# Fifteen Questions About a Helical Target

What is the target? It is a DUF4145 domain-containing protein from Pseudomonadota, and "DUF" marks a domain of unknown function. Structures and outcomes alike are computed here: each verdict is a predicted change in binding, not a measured one.

Target sequence: MDGLTFTSELIKALAWPAATIILASLLRKPIVGLVPLMRKLKYKELELEFSQEVLALKAEASPVLDSPQKEKLSTTPSKALDLVSLSTRAAIMEAWIDVETAAVEVASSFWNQSPNETMRNLPNLGEYLHQCKVIDDKQLSIYKKLQHLRNKAAHAEELNLSEEDAMSYVTMAFNLARHIKSN

Where does the binder sit? It lies mostly on target helices. Leu83, Leu86, Ala90, Met93 and Ile97 form a greasy strip, with the acids Glu94 and Asp98 close by. Pro115, Asn116, Met119 and Leu122 offer a second patch. Arg89, Arg120, Arg150, His155 and Glu157 add charged or polar partners around these surfaces.

What is the starting point? It is a minibinder of 68 residues, whose first two helices make most of the contacts.

Starting binder sequence: ELRYRAYRLLLRARRRAYRRGDLRALQAFVFLLEAYYKFFEYEDDDGEEGRIFLRRFYRVFEYFFGGQ

Predicted starting complex, target first:
Amino acid sequence: MDGLTFTSELIKALAWPAATIILASLLRKPIVGLVPLMRKLKYKELELEFSQEVLALKAEASPVLDSPQKEKLSTTPSKALDLVSLSTRAAIMEAWIDVETAAVEVASSFWNQSPNETMRNLPNLGEYLHQCKVIDDKQLSIYKKLQHLRNKAAHAEELNLSEEDAMSYVTMAFNLARHIKSN
Amino acid sequence: ELRYRAYRLLLRARRRAYRRGDLRALQAFVFLLEAYYKFFEYEDDDGEEGRIFLRRFYRVFEYFFGGQ
């Protein structure tokens, strides 16, 4: 028996375990790659649902919030429109700040209370503005739907919300906030 | 109460980020914005977790926007 035969048998004995480890490693990669694809499909469904809700809200809000004086008014697009290209989710949440700030300021002034006290009741602030006749029934519905969409955007960390939907949201929020402030 | 204090810092961060206009300032504002709404989504939290959050929130604000 020579050393070449012994060495050959040793290599053969180790080749199968090594090949098995290599194959398992290679097969693991394709399986791990499937997880992102499955997640992407689920997020796509959620993105479409969000888009459909924005479109429906836009149709509802158009006759209530739009005004003829708005043409060429895009010269003062909120900074939230500039944010859209950076993060559509952030643009939506930032635009809601304007609505919330206006609502808090108006409600605080009406009841002569601090903004801190007003902010303790944020969930009901829309109804409060309605009771004070700052907003009507249609505007209250829009307020609630904008708030709902903002909550969805806040939880949509991995969703790729369209820029068109974000811009529509920002425009609607800006117009509602301006209306609230005019009181 | 801690929600209102964080809210005031968030508004200051927005103002300063828009004044600077650079990408890093806007990204810092986005980070604070997301953290704020994730933490205070439903209710104010005046307990220990709210105080810890506000301390961290303020430190991030000072790092990016300290000095105006």

In the starting model, the binder's Leu33 sits on the greasy strip, its Arg14 pairs with target Glu94 and Asp98, and its Tyr4 covers Pro115, Asn116 and Met119. Each trial below changes the working design, meaning the best one so far.

## Trial 1: Val30 to Ile, Glu41 to Asp

Problem: Both positions are in the binder's second helix. Evaluate Val30 to Ile with Glu41 to Asp: better binder, worse binder, or equivalent?

Solution: Better binder, by prediction, and both swaps are carried forward. Val30 touches target Ala90; Ile30 reaches Leu83 as well. Glu41 contacts His155 and hydrogen-bonds to it; Asp41 keeps both and adds a salt bridge to Arg150. The added pairing of opposite charges may help, but the whole pose shifts and the swaps come together, so neither can be credited alone.

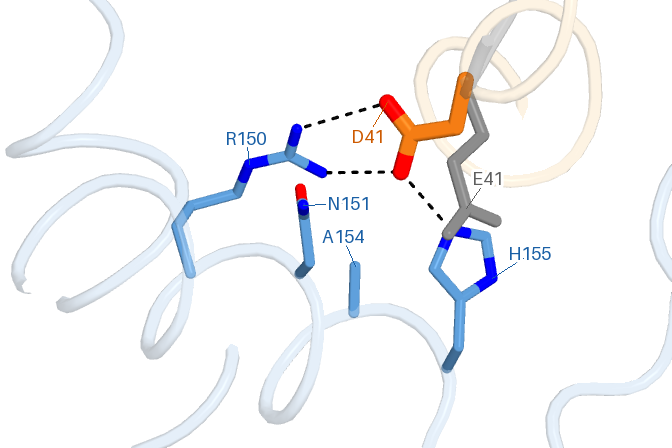
Glu41 to Asp, old side chain gray and new one orange, near the target's Arg150, Asn151, Ala154 and His155 in blue. Throughout, dashed lines are the polar contacts of just the one model drawn; a bond that most other predictions lack is treated as absent in the text.

## Trial 2: Arg14 to Glu, Glu34 to Phe

Problem: Position 14 is in the first helix, position 34 in the second. Is this pair of swaps an upgrade?

Solution: No, a downgrade, and a large one by prediction; the working design stands. Arg14 forms salt bridges with target Glu94 and Asp98, while Glu34 rests against Met93. With both replaced, the model finds no binding pose it can trust, so there are no new contacts to read. A likely factor is charge: Glu14 would face two target acids with an acid of its own. The share due to Phe34 is unknown.

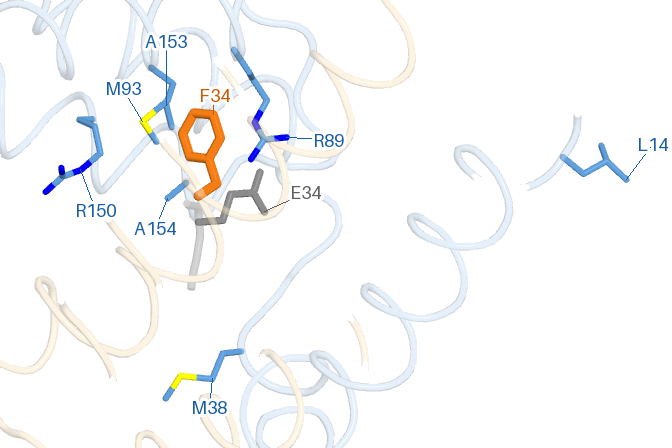
Glu34 to Phe, with the target's Arg89, Met93 and Arg150 among the residues drawn.

## Trial 3: Glu1 to Ser

Problem: Residue 1 is in the loop that opens the binder chain. Is Glu1 to Ser harmful or helpful to the complex with the target?

Solution: Helpful, the model predicts, and Ser1 joins the working design. The backbone of Glu1 already hydrogen-bonds to target Asn116. Ser1 keeps that bond and adds a second hydrogen bond to the same residue. A small polar side chain probably suits polar Asn116 well. The gain comes despite two contacts lost elsewhere, from the binder's Arg3 to Met119 and from its Phe31 to target Ile31.

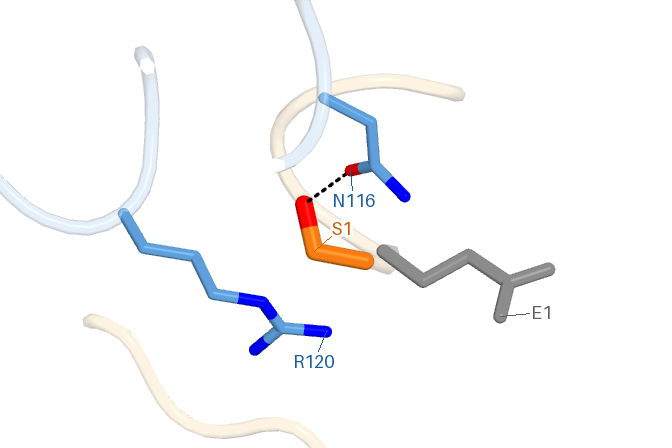
Glu1 to Ser, beside the target's Asn116 and Arg120.

## Trial 4: Tyr18 to Phe, Ile30 to Leu

Problem: Tyr18 is near the end of the first helix, and Ile30 is in the second. Evaluate the pair: better binder, worse binder, or equivalent?

Solution: Worse binder, in the model's estimate, so neither swap is kept. Tyr18 lies on target Lys79; Phe18 touches Lys79, Leu83 and Glu94. Ile30 and Leu30 both cover Leu83, Leu86 and Ala90. Contacts are kept or gained, so they do not explain the loss, and this trial cannot say which swap is responsible.

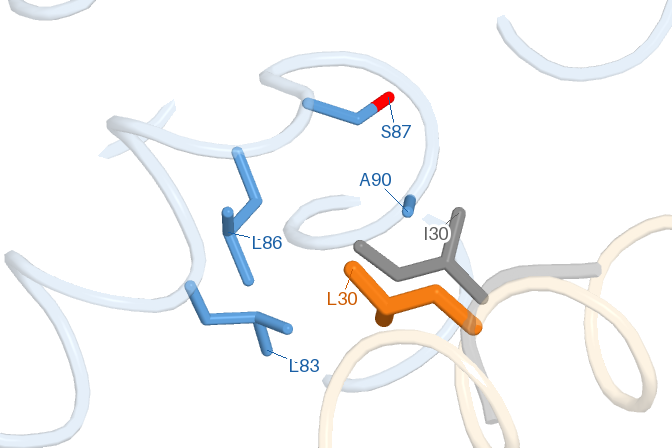
Ile30 to Leu, with the target's Leu83, Leu86, Ser87 and Ala90.

## Trial 5: Leu2 to Tyr, Phe29 to Tyr

Problem: Leu2 is at the start of the first helix, and Phe29 is in the second. Is this pair an upgrade?

Solution: No, more of a sidegrade: predicted binding is about the same, and the working design is unchanged. Neither Leu2 nor Tyr2 has a steady target contact. Phe29 packs against Glu94, and Tyr29 does so too while adding a hydrogen bond to it. That gain may be offset elsewhere, since Ile30 loses Leu86 and Leu33 loses Ala90, although the binder's Tyr7 picks up Ile97.

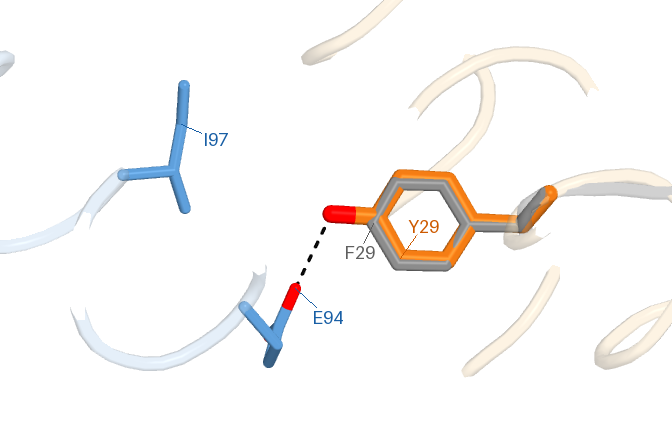
Phe29 to Tyr, near the target's Glu94 and Ile97.

## Trial 6: Ile30 to Trp, Asp41 to Gly

Problem: Both residues are in the second helix. Are these swaps, taken together, harmful or helpful to the complex with the target?

Solution: Harmful, according to the prediction, and both are dropped. Ile30 covers Leu83, Leu86 and Ala90; the larger Trp30 keeps only Leu83 and Ala90. Asp41 has its salt bridge to Arg150 and its hydrogen bond to His155, whereas Gly41 is left with only a faint approach to Arg150 and Asn151. Glycine has no side chain to replace those polar bonds, which plausibly contributes, but the two effects cannot be separated.

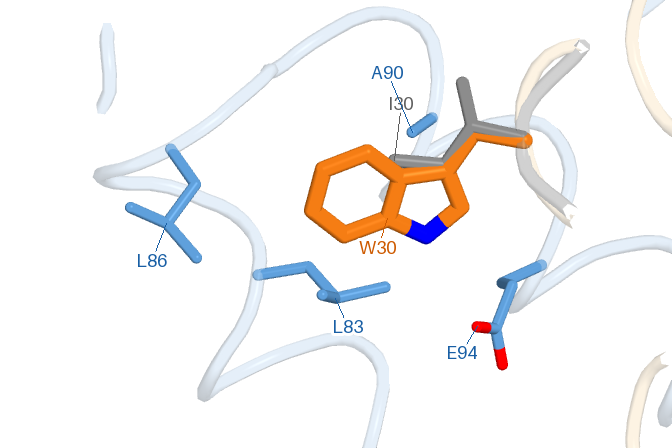
Ile30 to Trp, with the target's Leu83, Leu86, Ala90 and Glu94.

## Trial 7: Tyr7 to Phe, Leu33 to Ile

Problem: Tyr7 is in the first helix and Leu33 in the second. Evaluate the pair: better binder, worse binder, or equivalent?

Solution: Worse binder, with a large predicted drop, so the working design stays as it is. Tyr7 hydrogen-bonds to target Thr101 and packs against Met119. Leu33 covers Ala90, Met93, Glu94 and Ile97. The variant has no dependable pose. Phe7 lacks the hydroxyl of Tyr and so cannot make that hydrogen bond, a possible reason, though Ile33 may share the blame.

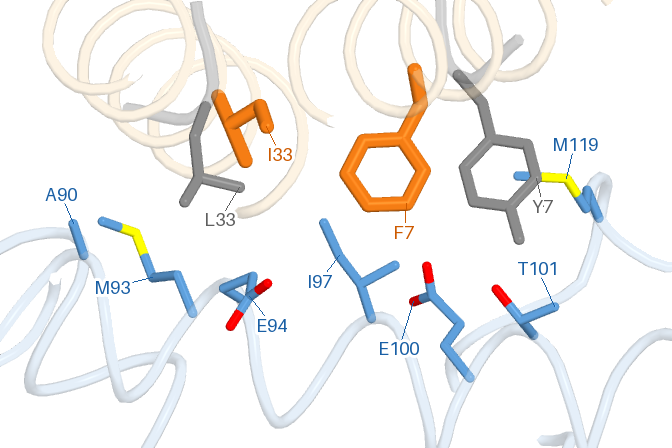
Tyr7 to Phe and Leu33 to Ile, with the target's Met93, Ile97, Thr101 and Met119 among the residues drawn.

## Trial 8: Leu33 to Lys, Lys38 to Thr

Problem: Both swaps fall in the second helix, one adding a positive charge and the other removing one. Is the pair an upgrade?

Solution: No, a downgrade, predicted to be severe; nothing is carried forward. Leu33 sits on Ala90, Met93, Glu94 and Ile97, and Lys38 touches His155 and forms a salt bridge with Glu157. The model cannot place the variant with confidence. A charged Lys33 is probably a poor match for a largely greasy surface, and Thr38 cannot form the lost salt bridge, but their shares are unresolved.

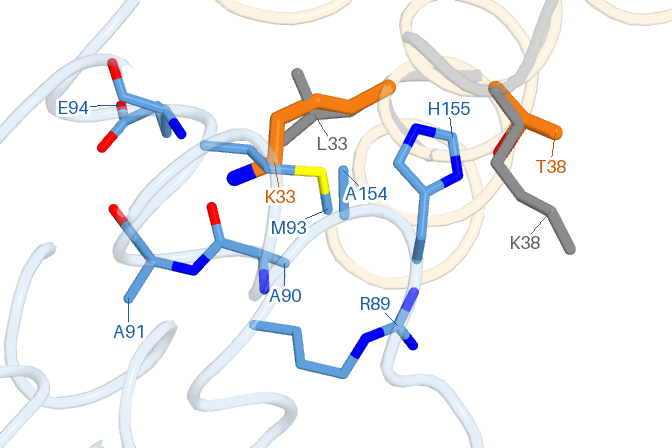
Leu33 to Lys and Lys38 to Thr, with the target's Ala90, Met93, Glu94 and His155 among the residues drawn.

## Trial 9: Tyr4 to Trp, Arg14 to Gly

Problem: Both residues are in the first helix. Is the pair harmful or helpful to the complex with the target?

Solution: Harmful, and by a wide predicted margin; the working design is untouched. Tyr4 covers Pro115, Asn116 and Met119, while Arg14 bridges to Glu94 and Asp98. Once both change, no convincing pose remains. Gly14 has no charge to offer those two acids, which may be a large part of the trouble. Whether Trp4 would be tolerated by itself is not shown.

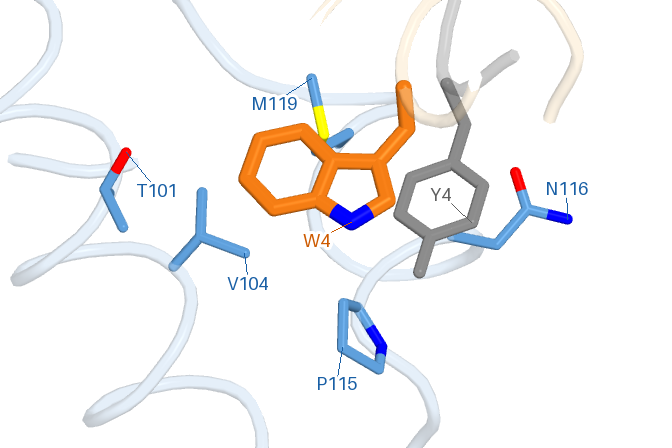
Tyr4 to Trp, with the target's Thr101, Pro115, Asn116 and Met119 among the residues drawn.

## Trial 10: Ala35 to Ser, Asp44 to Pro

Problem: Ala35 is in the second helix, and Asp44 is in the loop after it. Evaluate the pair: better binder, worse binder, or equivalent?

Solution: Better binder, the prediction says, and both swaps enter the working design. Neither Ala35 nor Ser35 has a steady target contact. Asp44 comes only loosely near Arg120, and Pro44 has no steady contact at all. The interface therefore does not explain the gain, and the two swaps cannot be told apart.

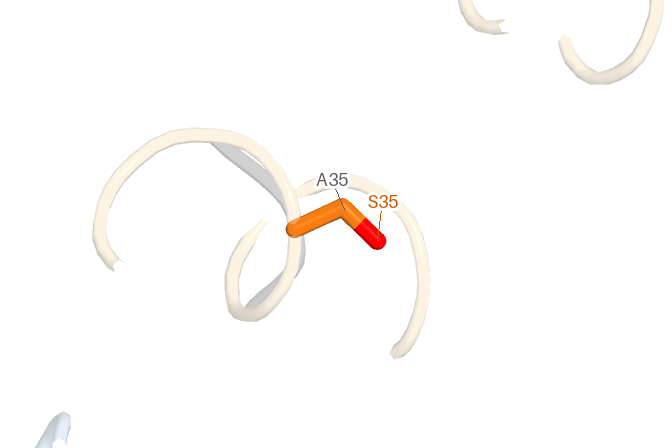
Ala35 to Ser, with no target residue close enough to be drawn.

## Trial 11: Phe29 to Tyr, Leu33 to Ile

Problem: Both swaps are in the second helix, and both are modest in size. Is the pair an upgrade?

Solution: No, a downgrade, and a steep one in the model; both are discarded. Phe29 packs on Glu94, and Leu33 covers Ala90, Met93, Glu94 and Ile97. The variant yields no reliable pose. The earlier contacts do not explain so large a fall from such mild changes, especially as Tyr29 is about neutral alongside Tyr2 in Trial 5.

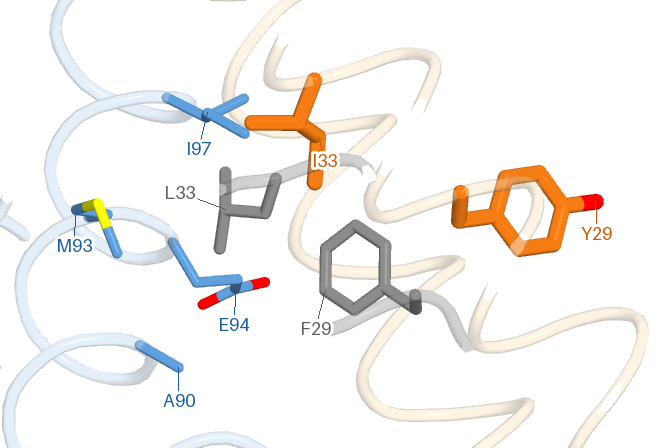
Phe29 to Tyr and Leu33 to Ile, with the target's Ala90, Met93, Glu94 and Ile97.

## Trial 12: Arg14 to His, Leu33 to Tyr

Problem: One swap is in each of the first two helices. Is the pair harmful or helpful to the complex with the target?

Solution: Harmful, with a large predicted loss, so the working design remains. Arg14 supplies the salt bridges to Glu94 and Asp98; Leu33 supplies the greasy contact with Ala90, Met93 and Ile97. With His14 and Tyr33, the pose is no longer trustworthy. Histidine carries a positive charge less dependably than arginine, which may weaken the pairing, but Tyr33 could matter as much.

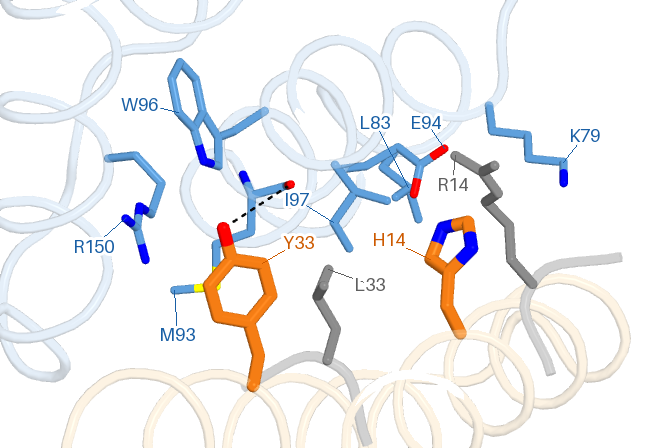
Leu33 to Tyr and Arg14 to His, with the target's Leu83, Met93, Glu94 and Ile97 among the residues drawn.

## Trial 13: Ile30 to Leu

Problem: This is one of the swaps from Trial 4, now alone. Evaluate Ile30 to Leu: better binder, worse binder, or equivalent?

Solution: Worse binder, by prediction, so Ile30 stays. Ile30 touches Leu83, Leu86 and Ala90; Leu30 loses Leu86. Nearby, Leu23 also loses Leu86, Leu33 loses Ala90 and Asp41 loses its packing on His155, while the binder's Glu34 comes close to Glu157, an acid near an acid. Leucine is as greasy as isoleucine, so the difference probably lies in shape.

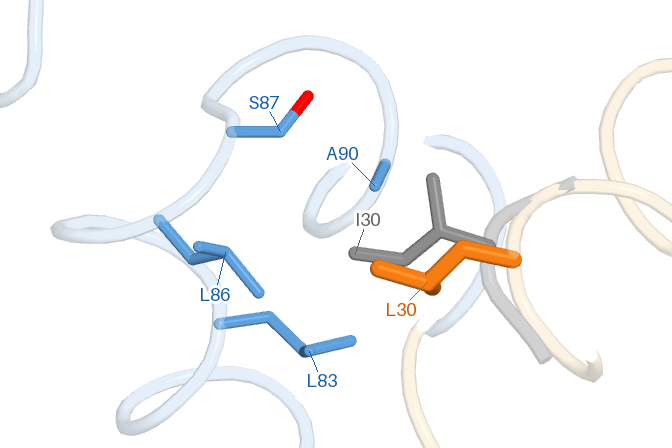
Ile30 to Leu, with the target's Leu83, Leu86, Ser87 and Ala90.

## Trial 14: Leu26 to Phe

Problem: Leu26 is in the second helix. Is Leu26 to Phe an upgrade?

Solution: No, a downgrade, and a large one by prediction; Leu26 is retained. Leu26 packs against target Leu86. With Phe26, the model gives no confident placement. This swap stands alone, so the loss belongs to it. Phe is also greasy, which makes its larger ring the likelier problem.

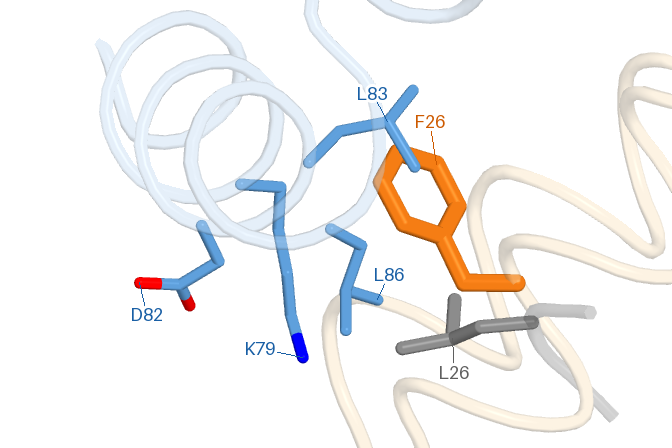
Leu26 to Phe, with the target's Lys79, Asp82, Leu83 and Leu86.

## Trial 15: Tyr7 to Arg, Leu33 to Ile

Problem: Leu33 to Ile returns, this time with Arg at position 7. Is the pair harmful or helpful to the complex with the target?

Solution: Neither; roughly neutral in the prediction, so the working design is kept. Tyr7 hydrogen-bonds to Thr101 and packs on Met119. Arg7 keeps both, adds a salt bridge to Glu100 and hydrogen-bonds to the backbone of Ile97. Ile33 keeps Met93, Glu94 and Ile97 but loses Ala90. The new charge pairing may make up for that loss.

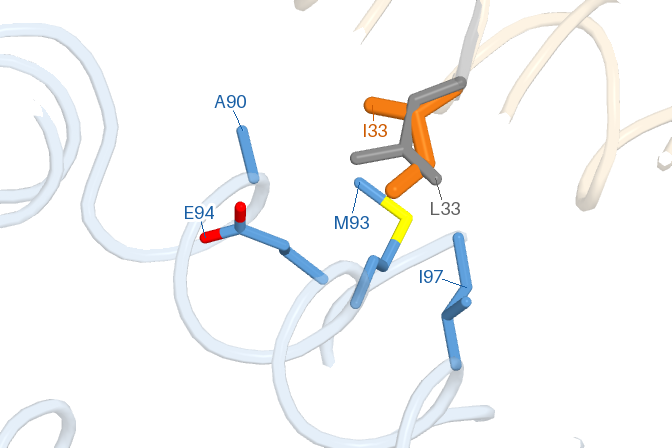
Leu33 to Ile, with the target's Ala90, Met93, Glu94 and Ile97.

## Which design comes out ahead?

The best design is the one reached in Trial 10. It carries Glu1 to Ser, Val30 to Ile, Ala35 to Ser, Glu41 to Asp and Asp44 to Pro, and it is predicted to bind far better than the starting binder.

Final binder sequence: SLRYRAYRLLLRARRRAYRRGDLRALQAFIFLLESYYKFFDYEPDDGEEGRIFLRRFYRVFEYFFGGQ

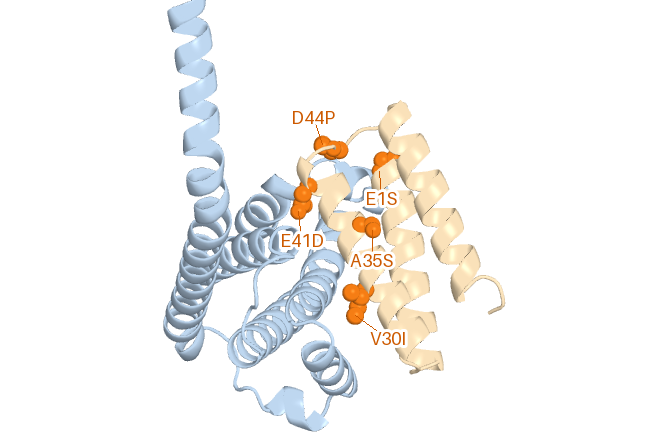
The whole final complex, target pale blue and binder pale orange, with the side chains that differ from the start as orange spheres.

## What does this target want from a binder?

The predictions favor a greasy second helix of well-judged shape over Leu83, Leu86, Ala90, Met93 and Ile97. At position 30, Ile is the best choice seen: Leu alone is worse, and Trp is worse in a pair. At position 26, Leu is favored and the larger Phe is to be avoided. Leu33 looks like a sound default. Lys and Tyr there appear only in failing pairs, while Ile fails in two pairs but holds level beside Arg7, so its effect depends on context.

Around that strip, charge matters. Arg14 faces Glu94 and Asp98, and the pairs that replace it with Glu, Gly or His all fall far, though never with that swap alone. Keeping a positive charge there is the safer reading. An acid at position 41 suits Arg150 and His155, and Lys38 suits Glu157, again with some doubt because their losses were tested only in pairs.

At position 7, a side chain that can hydrogen-bond to Thr101 seems wise: Tyr and Arg both do so, whereas Phe cannot and appears in a failing pair. At the chain's start, a small polar Ser beside Asn116 is favored on its own evidence. The helpful pair at positions 35 and 44 is a reminder that some predicted gains have no visible cause at the interface.